# Mutating a minibinder against a bacterial FeS assembly SUF system protein

Target, the FeS assembly SUF system protein: MPERIETPPAEPLNPIQRSLFANEVAEQIRTVYDPEIPVNVYDLGLIYDIQVDEAKNVHIVMTLTSPACPVAGTLPGEVEGAARQTPGVGKVSVELTWDPPFTIDRMPEDIRMMLGLD

Starting minibinder: QSPFFRLDRRQFSEAEIRYLRAMRPFQRARFLGGDADRAEYLRAAAEFPSERDLHELFERWRREFRAARAR

Backbone model:
Amino acid sequence: MPERIETPPAEPLNPIQRSLFANEVAEQIRTVYDPEIPVNVYDLGLIYDIQVDEAKNVHIVMTLTSPACPVAGTLPGEVEGAARQTPGVGKVSVELTWDPPFTIDRMPEDIRMMLGLD
Amino acid sequence: QSPFFRLDRRQFSEAEIRYLRAMRPFQRARFLGGDADRAEYLRAAAEFPSERDLHELFERWRREFRAARAR
């Protein structure tokens, strides 16, 4: 069998490799949709940061579109579960925050125009 | 209104256009305050079999928007 099948590296990841892995994690997070807006949570701007260490452990900082959202207790778990599907990922943790609060400035222009927030 | 929200009936169905137009005042009220026309939004959304169809509509609209800007 070819040894070129991707496995966790023997060496610690460098900053470029950590950035590339963060993109892989982001792709998994794009499968999670906001319950009130039919846009995935990554493109909507709810993911403030995806932190990847040398060993592929992942810490995600995120918010919600409304602090009073009735699904506030479930969405971070969905994001965590999606991130855990990333091949080769280590530990995954998710931090929910409202500092800074979510604002429409974090949305891409196309999403803002679609929602009438332009 | 944004010039990029002009929807071409050759690219989008009448139901899709009704939904996108109903979504705007509803979402504006959520973020900017004011009365949301929830009844109109729900009627427009009900023409779609599932939320996944709405997800796909938004993704297709985004692709068209980005393509128009790249030109």
């Amino acid at each position: 069998m070819p040894e070129r099948i991707e496995t966790p590296p023997a060496e610690p990841l460098n900053p470029i490799q950590r950035s590339l892995f963060a993109n892989e994690v982001a792709e998994q997070i794009r499968t999670v949709y906001d319950p009130e807006i039919p846009v995935n949570v990554y493109d909507l701007g709810l993911i403030y940061d995806i932190q990847v260490d040398e060993a592929k452990n992942v810490h995600i900082v995120m918010t919600l579109t409304s602090p009073a959202c009735p699904v506030a207790g479930t969405l971070p778990g969905e994001v965590e579960g999606a991130a855990r599907q990333t091949p080769g990922v280590g530990k995954v943790s998710v931090e929910l925050t409202w500092d800074p609060p979510f604002t429409i400035d974090r949305m891409p222009e196309d999403i803002r125009m679609m929602l009438g927030l332009d | 209104q944004s010039p990029f929200f002009r929807l071409d009936r050759r690219q989008f169905s009448e139901a899709e256009i009704r939904y996108l137009r109903a979504m705007r005042p509803f979402q504006r009220a959520r973020f900017l305050g004011g009365d949301a026309d929830r009844a109109e939004y729900l009627r427009a959304a009900a023409e779609f079999p599932s939320e996944r169809d709405l997800h796909e509509l938004f993704e297709r609209w985004r692709r068209e928007f980005r393509a128009a800007r790249a030109r």

All structures and outcomes here come from computation, and none has been measured in an experiment.

## R28V

Problem: What does R28V do in the binder's first helix?

Solution: R28V is expected to hurt badly. Arg28 rests against the target's Gly116 and hydrogen-bonds to its backbone. Valine cannot make that side-chain bond, and its branched shape is less suited to a helix. The variant has no reliable docked position, so the cause is uncertain. The starting design remains the incumbent, the best so far.

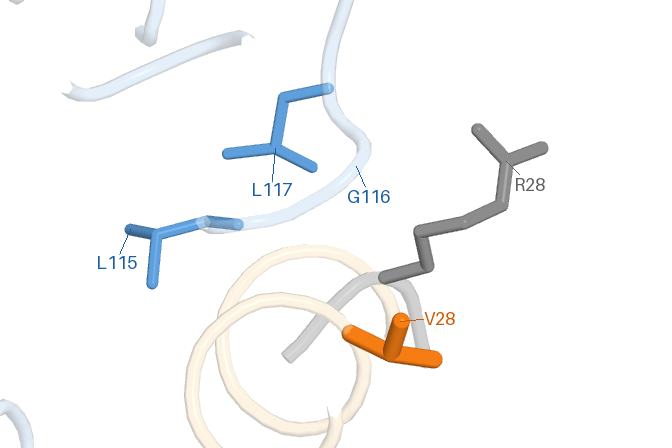
R28V laid onto the earlier pose, with the old side chain in gray, the new one in orange and the target's Leu115, Gly116 and Leu117 in blue. Only one of the repeated predictions is pictured each time, with dashes for its possible hydrogen bonds; the text follows the consensus of the predictions, so the two can differ.

## R28W

Problem: How does tryptophan fare at the same position?

Solution: R28W is also expected to do great harm. A broad, rigid ring replaces the flexible arginine beside the target's Gly116, and again the binder cannot be placed with confidence. The site may accommodate bulk near the backbone poorly. Arg28 stays.

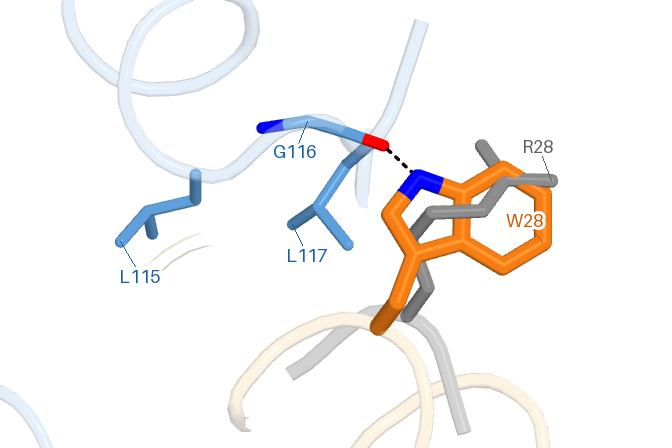
R28W beside the target's Leu115, Gly116 and Leu117.

## F5S

Problem: What follows from F5S, in the binder's N-terminal loop?

Solution: F5S is expected to help, and this design becomes the incumbent. Neither Phe5 nor Ser5 keeps a contact with the target. Elsewhere, the binder's Pro3 and Arg24 now lie against the target's Met114, and the binder's Arg38 forms a salt bridge with Glu36, while Arg30 stops packing against that glutamate. The benefit appears indirect, perhaps because a small polar residue lets the loop settle differently.

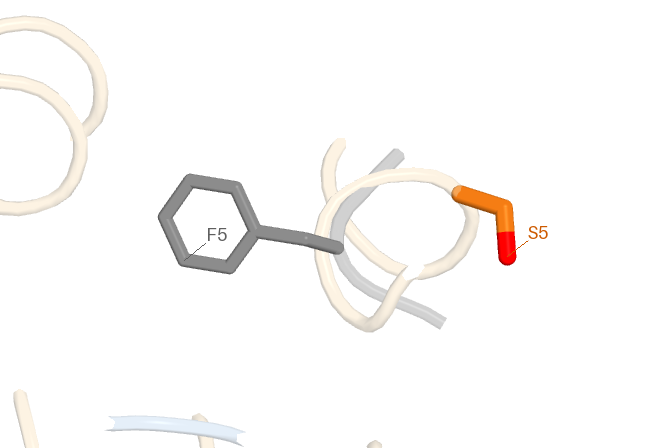
F5S with the old binder laid onto the new pose, and no target residue near enough to draw.

## R62L

Problem: How does R62L affect the binder's third helix?

Solution: The prediction is that R62L hurts. Arg62 forms salt bridges with the target's Asp43 and Asp110 while packing against Asp110, Ile111 and Met114. Leucine still touches Asp110 and Met114, but loses Ile111 and has no charge to offer. This acidic patch seems to need arginine's positive tip as well as its long stem, so the incumbent keeps it.

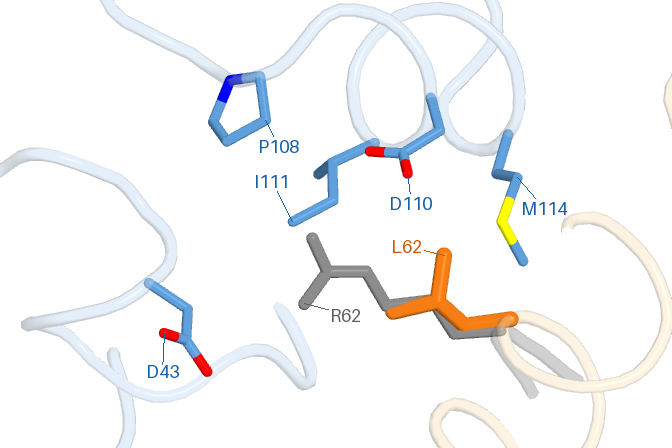
R62L among the target's Asp43, Pro108, Asp110, Ile111 and Met114.

## F26M

Problem: What happens with F26M in the first helix?

Solution: A large setback is expected from F26M. Phe26 only grazes the target's Glu36, and methionine makes no lasting contact. The salt bridge from the binder's Arg69 to the target's Glu109 also disappears. These changes hardly explain so large an effect, though the ring may support the binder's own fold. Phe26 is retained.

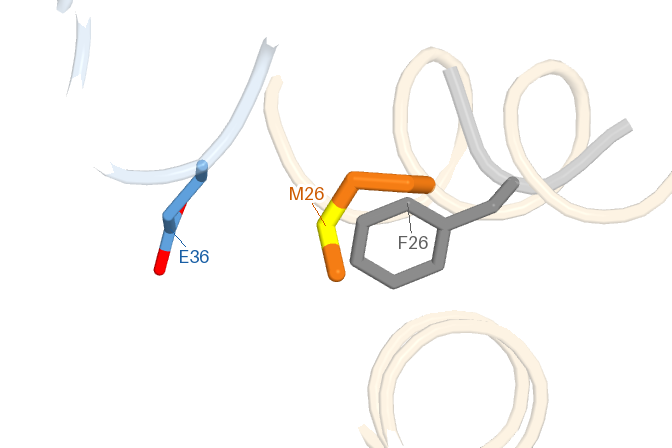
F26M near the target's Glu36.

## E59Q

Problem: What comes of E59Q, which removes a negative charge from the third helix?

Solution: E59Q is expected to hurt and is dropped. In the incumbent, Glu59 hydrogen-bonds to the target's Tyr33, whereas glutamine finds no steady partner. Removing a charge near the target's Asp43 might seem attractive, but losing the bond probably outweighs any relief from repulsion.

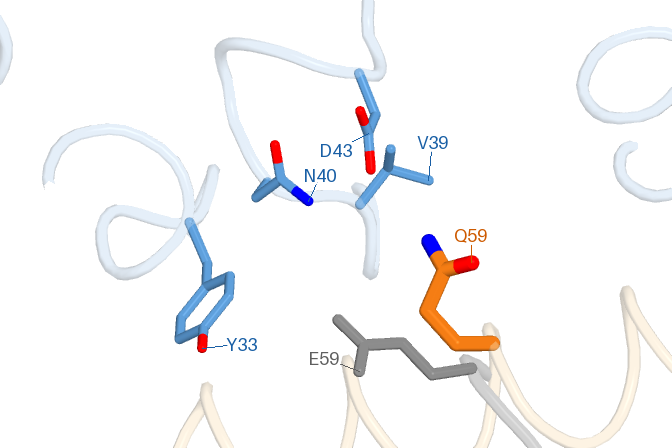
E59Q with the target's Tyr33, Val39, Asn40 and Asp43.

## H55Q

Problem: How does the design respond to H55Q, one helical turn away?

Solution: H55Q is predicted to hurt, so His55 stays. Histidine and glutamine both pack against the target's Tyr33 and Pro38, although the binder's Arg30 loses touch with Ile37 in the variant. The flat imidazole may suit those rings better than an amide does, but the contacts give no clear explanation.

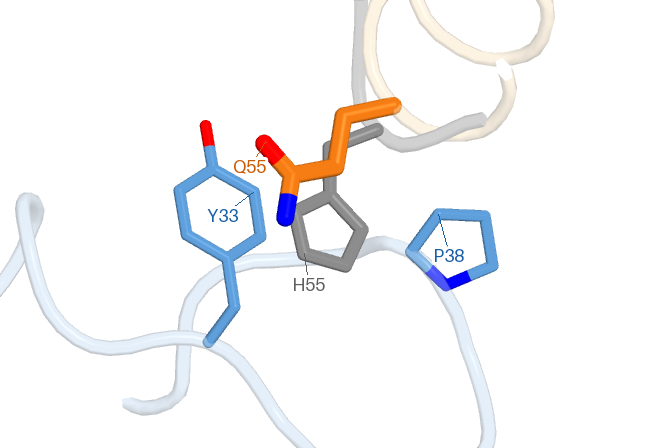
H55Q beside the target's Tyr33 and Pro38.

## E59Y

Problem: What does tyrosine do in place of the binder's Glu59?

Solution: E59Y is expected to help. Where glutamate offered a hydrogen bond to the target's Tyr33, Tyr59 packs against Tyr33, Val39 and Asp43. It also hydrogen-bonds to Asp43 and to both the backbone and side chain of Asn40. Since neutral glutamine hurt, the gain probably comes from a ring that covers nonpolar surface and a hydroxyl that reaches polar partners. The new incumbent carries F5S+E59Y.

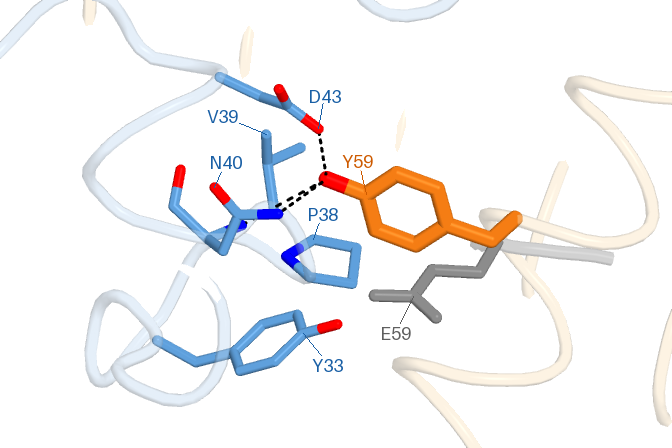
E59Y with the target's Tyr33, Pro38, Val39, Asn40 and Asp43.

## Q27A

Problem: What is the effect of Q27A in the first helix?

Solution: The prediction says Q27A helps, making F5S+Q27A+E59Y the incumbent. Gln27 hydrogen-bonds to the backbone of the target's Glu36 and touches Ile37 and Leu115. Alanine keeps only Leu115.

Its neighbors adjust: the binder's Phe26 now packs against Glu36 and Ile37, and Arg28 against Gly116, while Arg30 loses Ile37 and Phe31 loses Ile37 and Ile104. A small, helix-favoring residue may let this helix seat more comfortably, repaying the lost hydrogen bond.

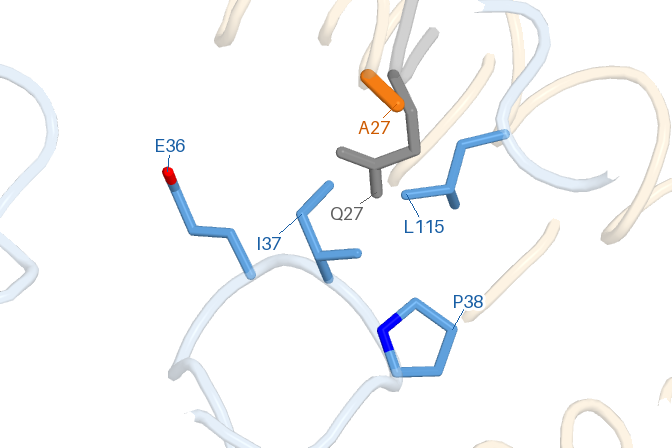
Q27A near the target's Glu36, Ile37, Pro38 and Leu115.

## R28A

Problem: What happens when alanine replaces the binder's Arg28?

Solution: R28A is expected to make little difference, and the incumbent stands. Arginine's backbone bond to the target's Gly116 and its packing on Gly116 and Leu117 give way to faint contact with Leu115, Gly116 and Leu117. The bond therefore looks dispensable here. Valine and tryptophan may have suffered from their shapes, although they were tried in an earlier background.

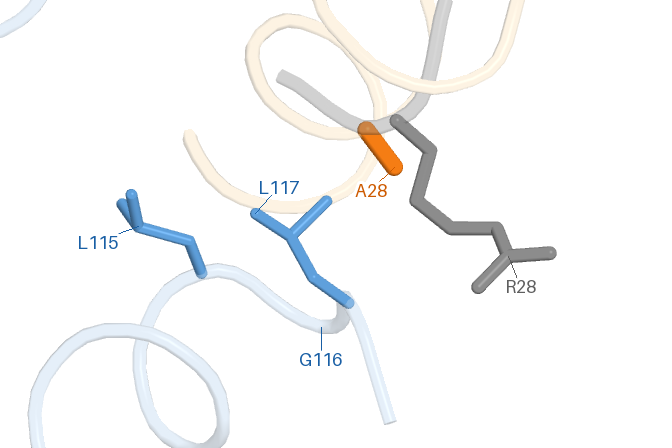
R28A beside the target's Leu115, Gly116 and Leu117.

## Q1L

Problem: What does Q1L do at the binder's N-terminus?

Solution: No real change is expected from Q1L, and it is not kept. Glutamine and leucine each just brush the target's Met113. A chain end is often mobile, which may keep the more hydrophobic side chain from burying useful surface.

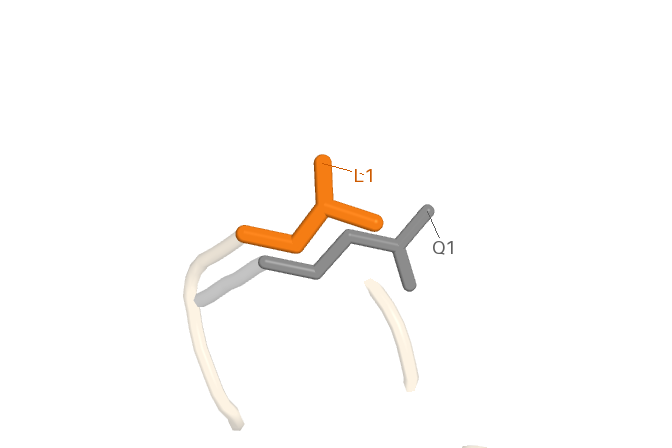
Q1L, with no target residue close enough to be shown.

## L54Y

Problem: How does L54Y play out in the third helix?

Solution: L54Y comes out roughly neutral in the prediction, so Leu54 remains. Either residue makes only glancing contact with the target's Pro38. Across the interface, the binder's Phe31 gains contact with the target's Ile104 as Leu32 loses it, which looks like an even trade.

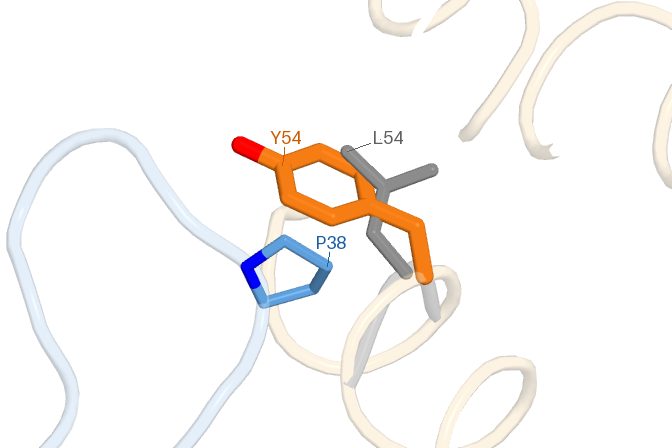
L54Y near the target's Pro38.

## R69Q

Problem: What follows from R69Q, near the binder's C-terminus?

Solution: R69Q is expected neither to help nor to hurt, and the incumbent is unchanged. Arg69 forms a salt bridge with the target's Glu109, while glutamine has no persistent contact. Unlike the bridges from Arg62, this one lies at the edge of the interface, where water may offset much of its value.

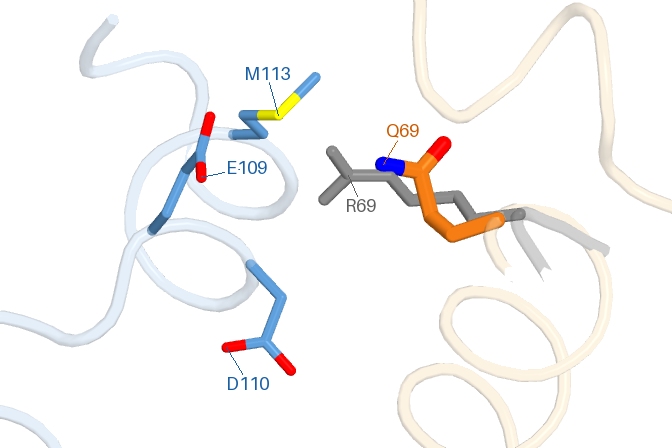
R69Q with the target's Glu109, Asp110 and Met113.

## Y41F

Problem: What is the effect of Y41F, which removes a hydroxyl from the second helix?

Solution: The expected effect of Y41F is negligible. Tyr41 hydrogen-bonds to the backbone of the target's Glu36, and phenylalanine merely skims that residue. The bond seems to add little, perhaps because other binder residues already hold Glu36. Tyr41 stays.

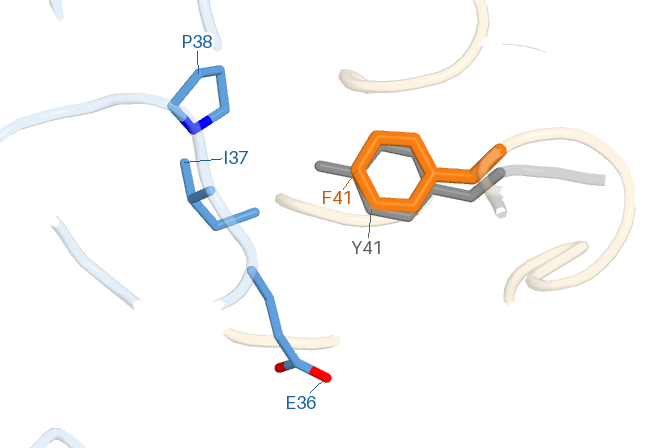
Y41F near the target's Glu36, Ile37 and Pro38.

## H55R

Problem: How does arginine fare in place of the binder's His55?

Solution: H55R is predicted to leave things about level and is not adopted. Arginine packs against the target's Tyr33 and Pro38, as histidine does. Its broad, flat guanidinium group may stand in for the ring better than glutamine's smaller amide, but all of them touch the same partners, so this remains a guess.

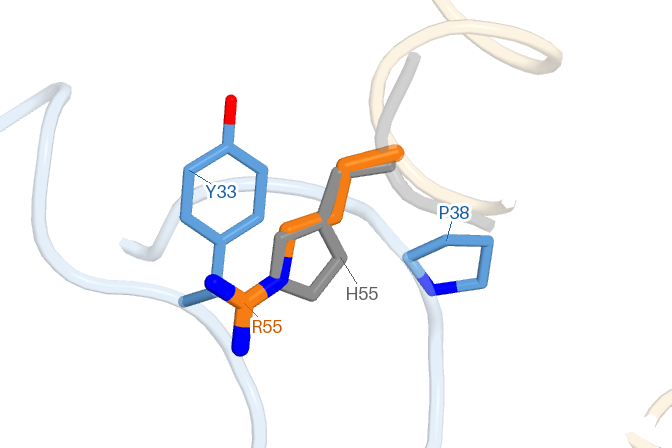
H55R beside the target's Tyr33 and Pro38.

## F31K

Problem: What does F31K do in the first helix?

Solution: F31K is expected to hurt, and Phe31 is kept. The ring sits among the target's Leu44, Thr65, Phe102, Met107 and Leu117. Lysine reaches all but Phe102, and brings a charge into a largely hydrophobic pocket, which is probably costly. Nearby, the binder's Ala27 shifts from Leu115 to Ile37, Arg28 stops packing on Gly116, and Arg30 loses its salt bridge to Asp34.

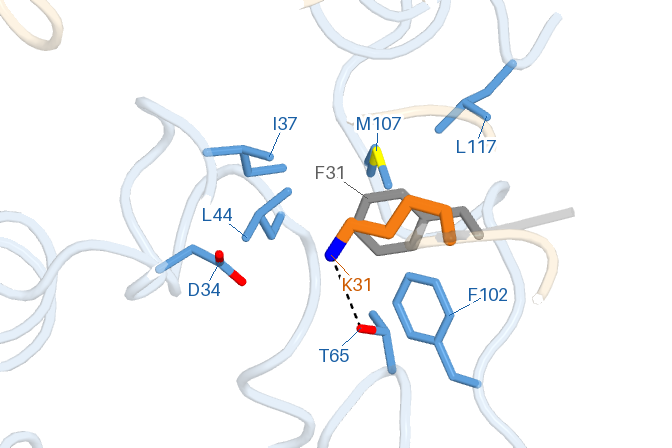
F31K among the target's Asp34, Ile37, Leu44, Thr65, Phe102, Met107 and Leu117.

## R30K

Problem: What comes of R30K, a swap of positive side chains in the first helix?

Solution: R30K is expected to perform much like the incumbent, which keeps its place. Both residues form salt bridges with the target's Asp34 and Glu36. Lysine gives up arginine's hydrogen bond to Thr65 and packs against Ile37 instead. Preserving the charge appears to be enough.

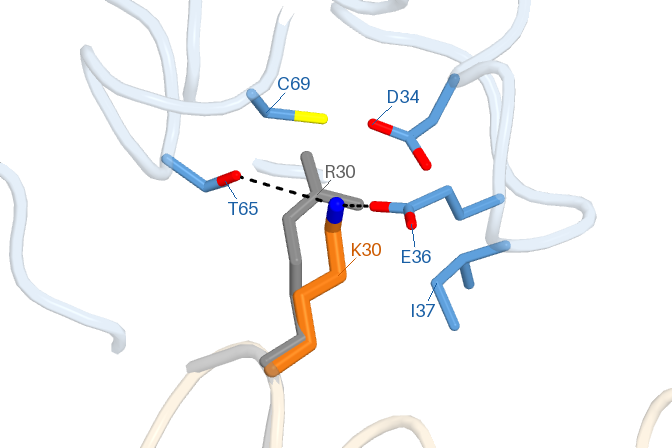
R30K with the target's Asp34, Glu36, Ile37, Thr65 and Cys69.

## The final design: F5S+Q27A+E59Y

The best design overall is predicted to be far better than the starting one, and its interface is modelled with confidence.

Final minibinder: QSPFSRLDRRQFSEAEIRYLRAMRPFARARFLGGDADRAEYLRAAAEFPSERDLHELFYRWRREFRAARAR

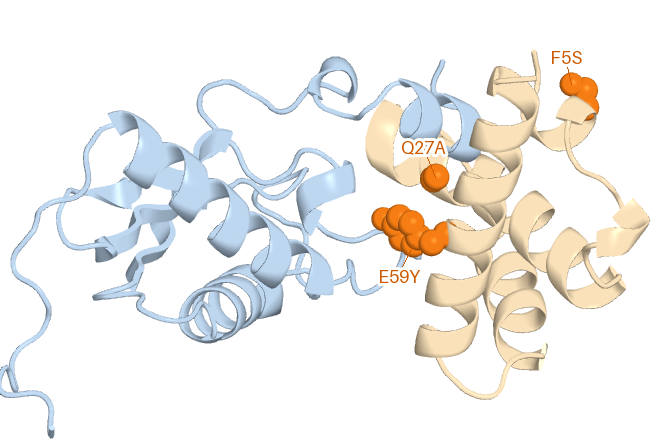
The final complex, with the target in pale blue, the binder in pale orange and the side chains that differ from the start as orange spheres.

## What this target wants from a binder

The predictions favor a hydrophobic center supplied by the binder's first and third helices. Phe31 fills the pocket around the target's Phe102, Met107 and Leu117. Met23, Phe58, Trp61 and Phe65, none of them mutated here, cover the surface around the target's Pro38, Met114 and Leu115.

Around that center, they favor side chains that both pack and make polar contacts: tyrosine at binder position 59 for the target's Tyr33, Asn40 and Asp43, and arginine at 62 for Asp43 and Asp110. Arginine or lysine at 30 suits the target's Asp34 and Glu36, and histidine or arginine at 55 suits Tyr33 and Pro38. Small residues do well at 27 and, apparently indirectly, at 5, while 26 prefers phenylalanine to methionine.

The binder substitutions to avoid, by these predictions, are valine or tryptophan at 28, methionine at 26, lysine at 31, leucine at 62, and glutamine at 55 or 59. Positions 1, 41, 54 and 69 tolerate the changes tried, so a visible hydrogen bond or salt bridge is not always one the design depends on.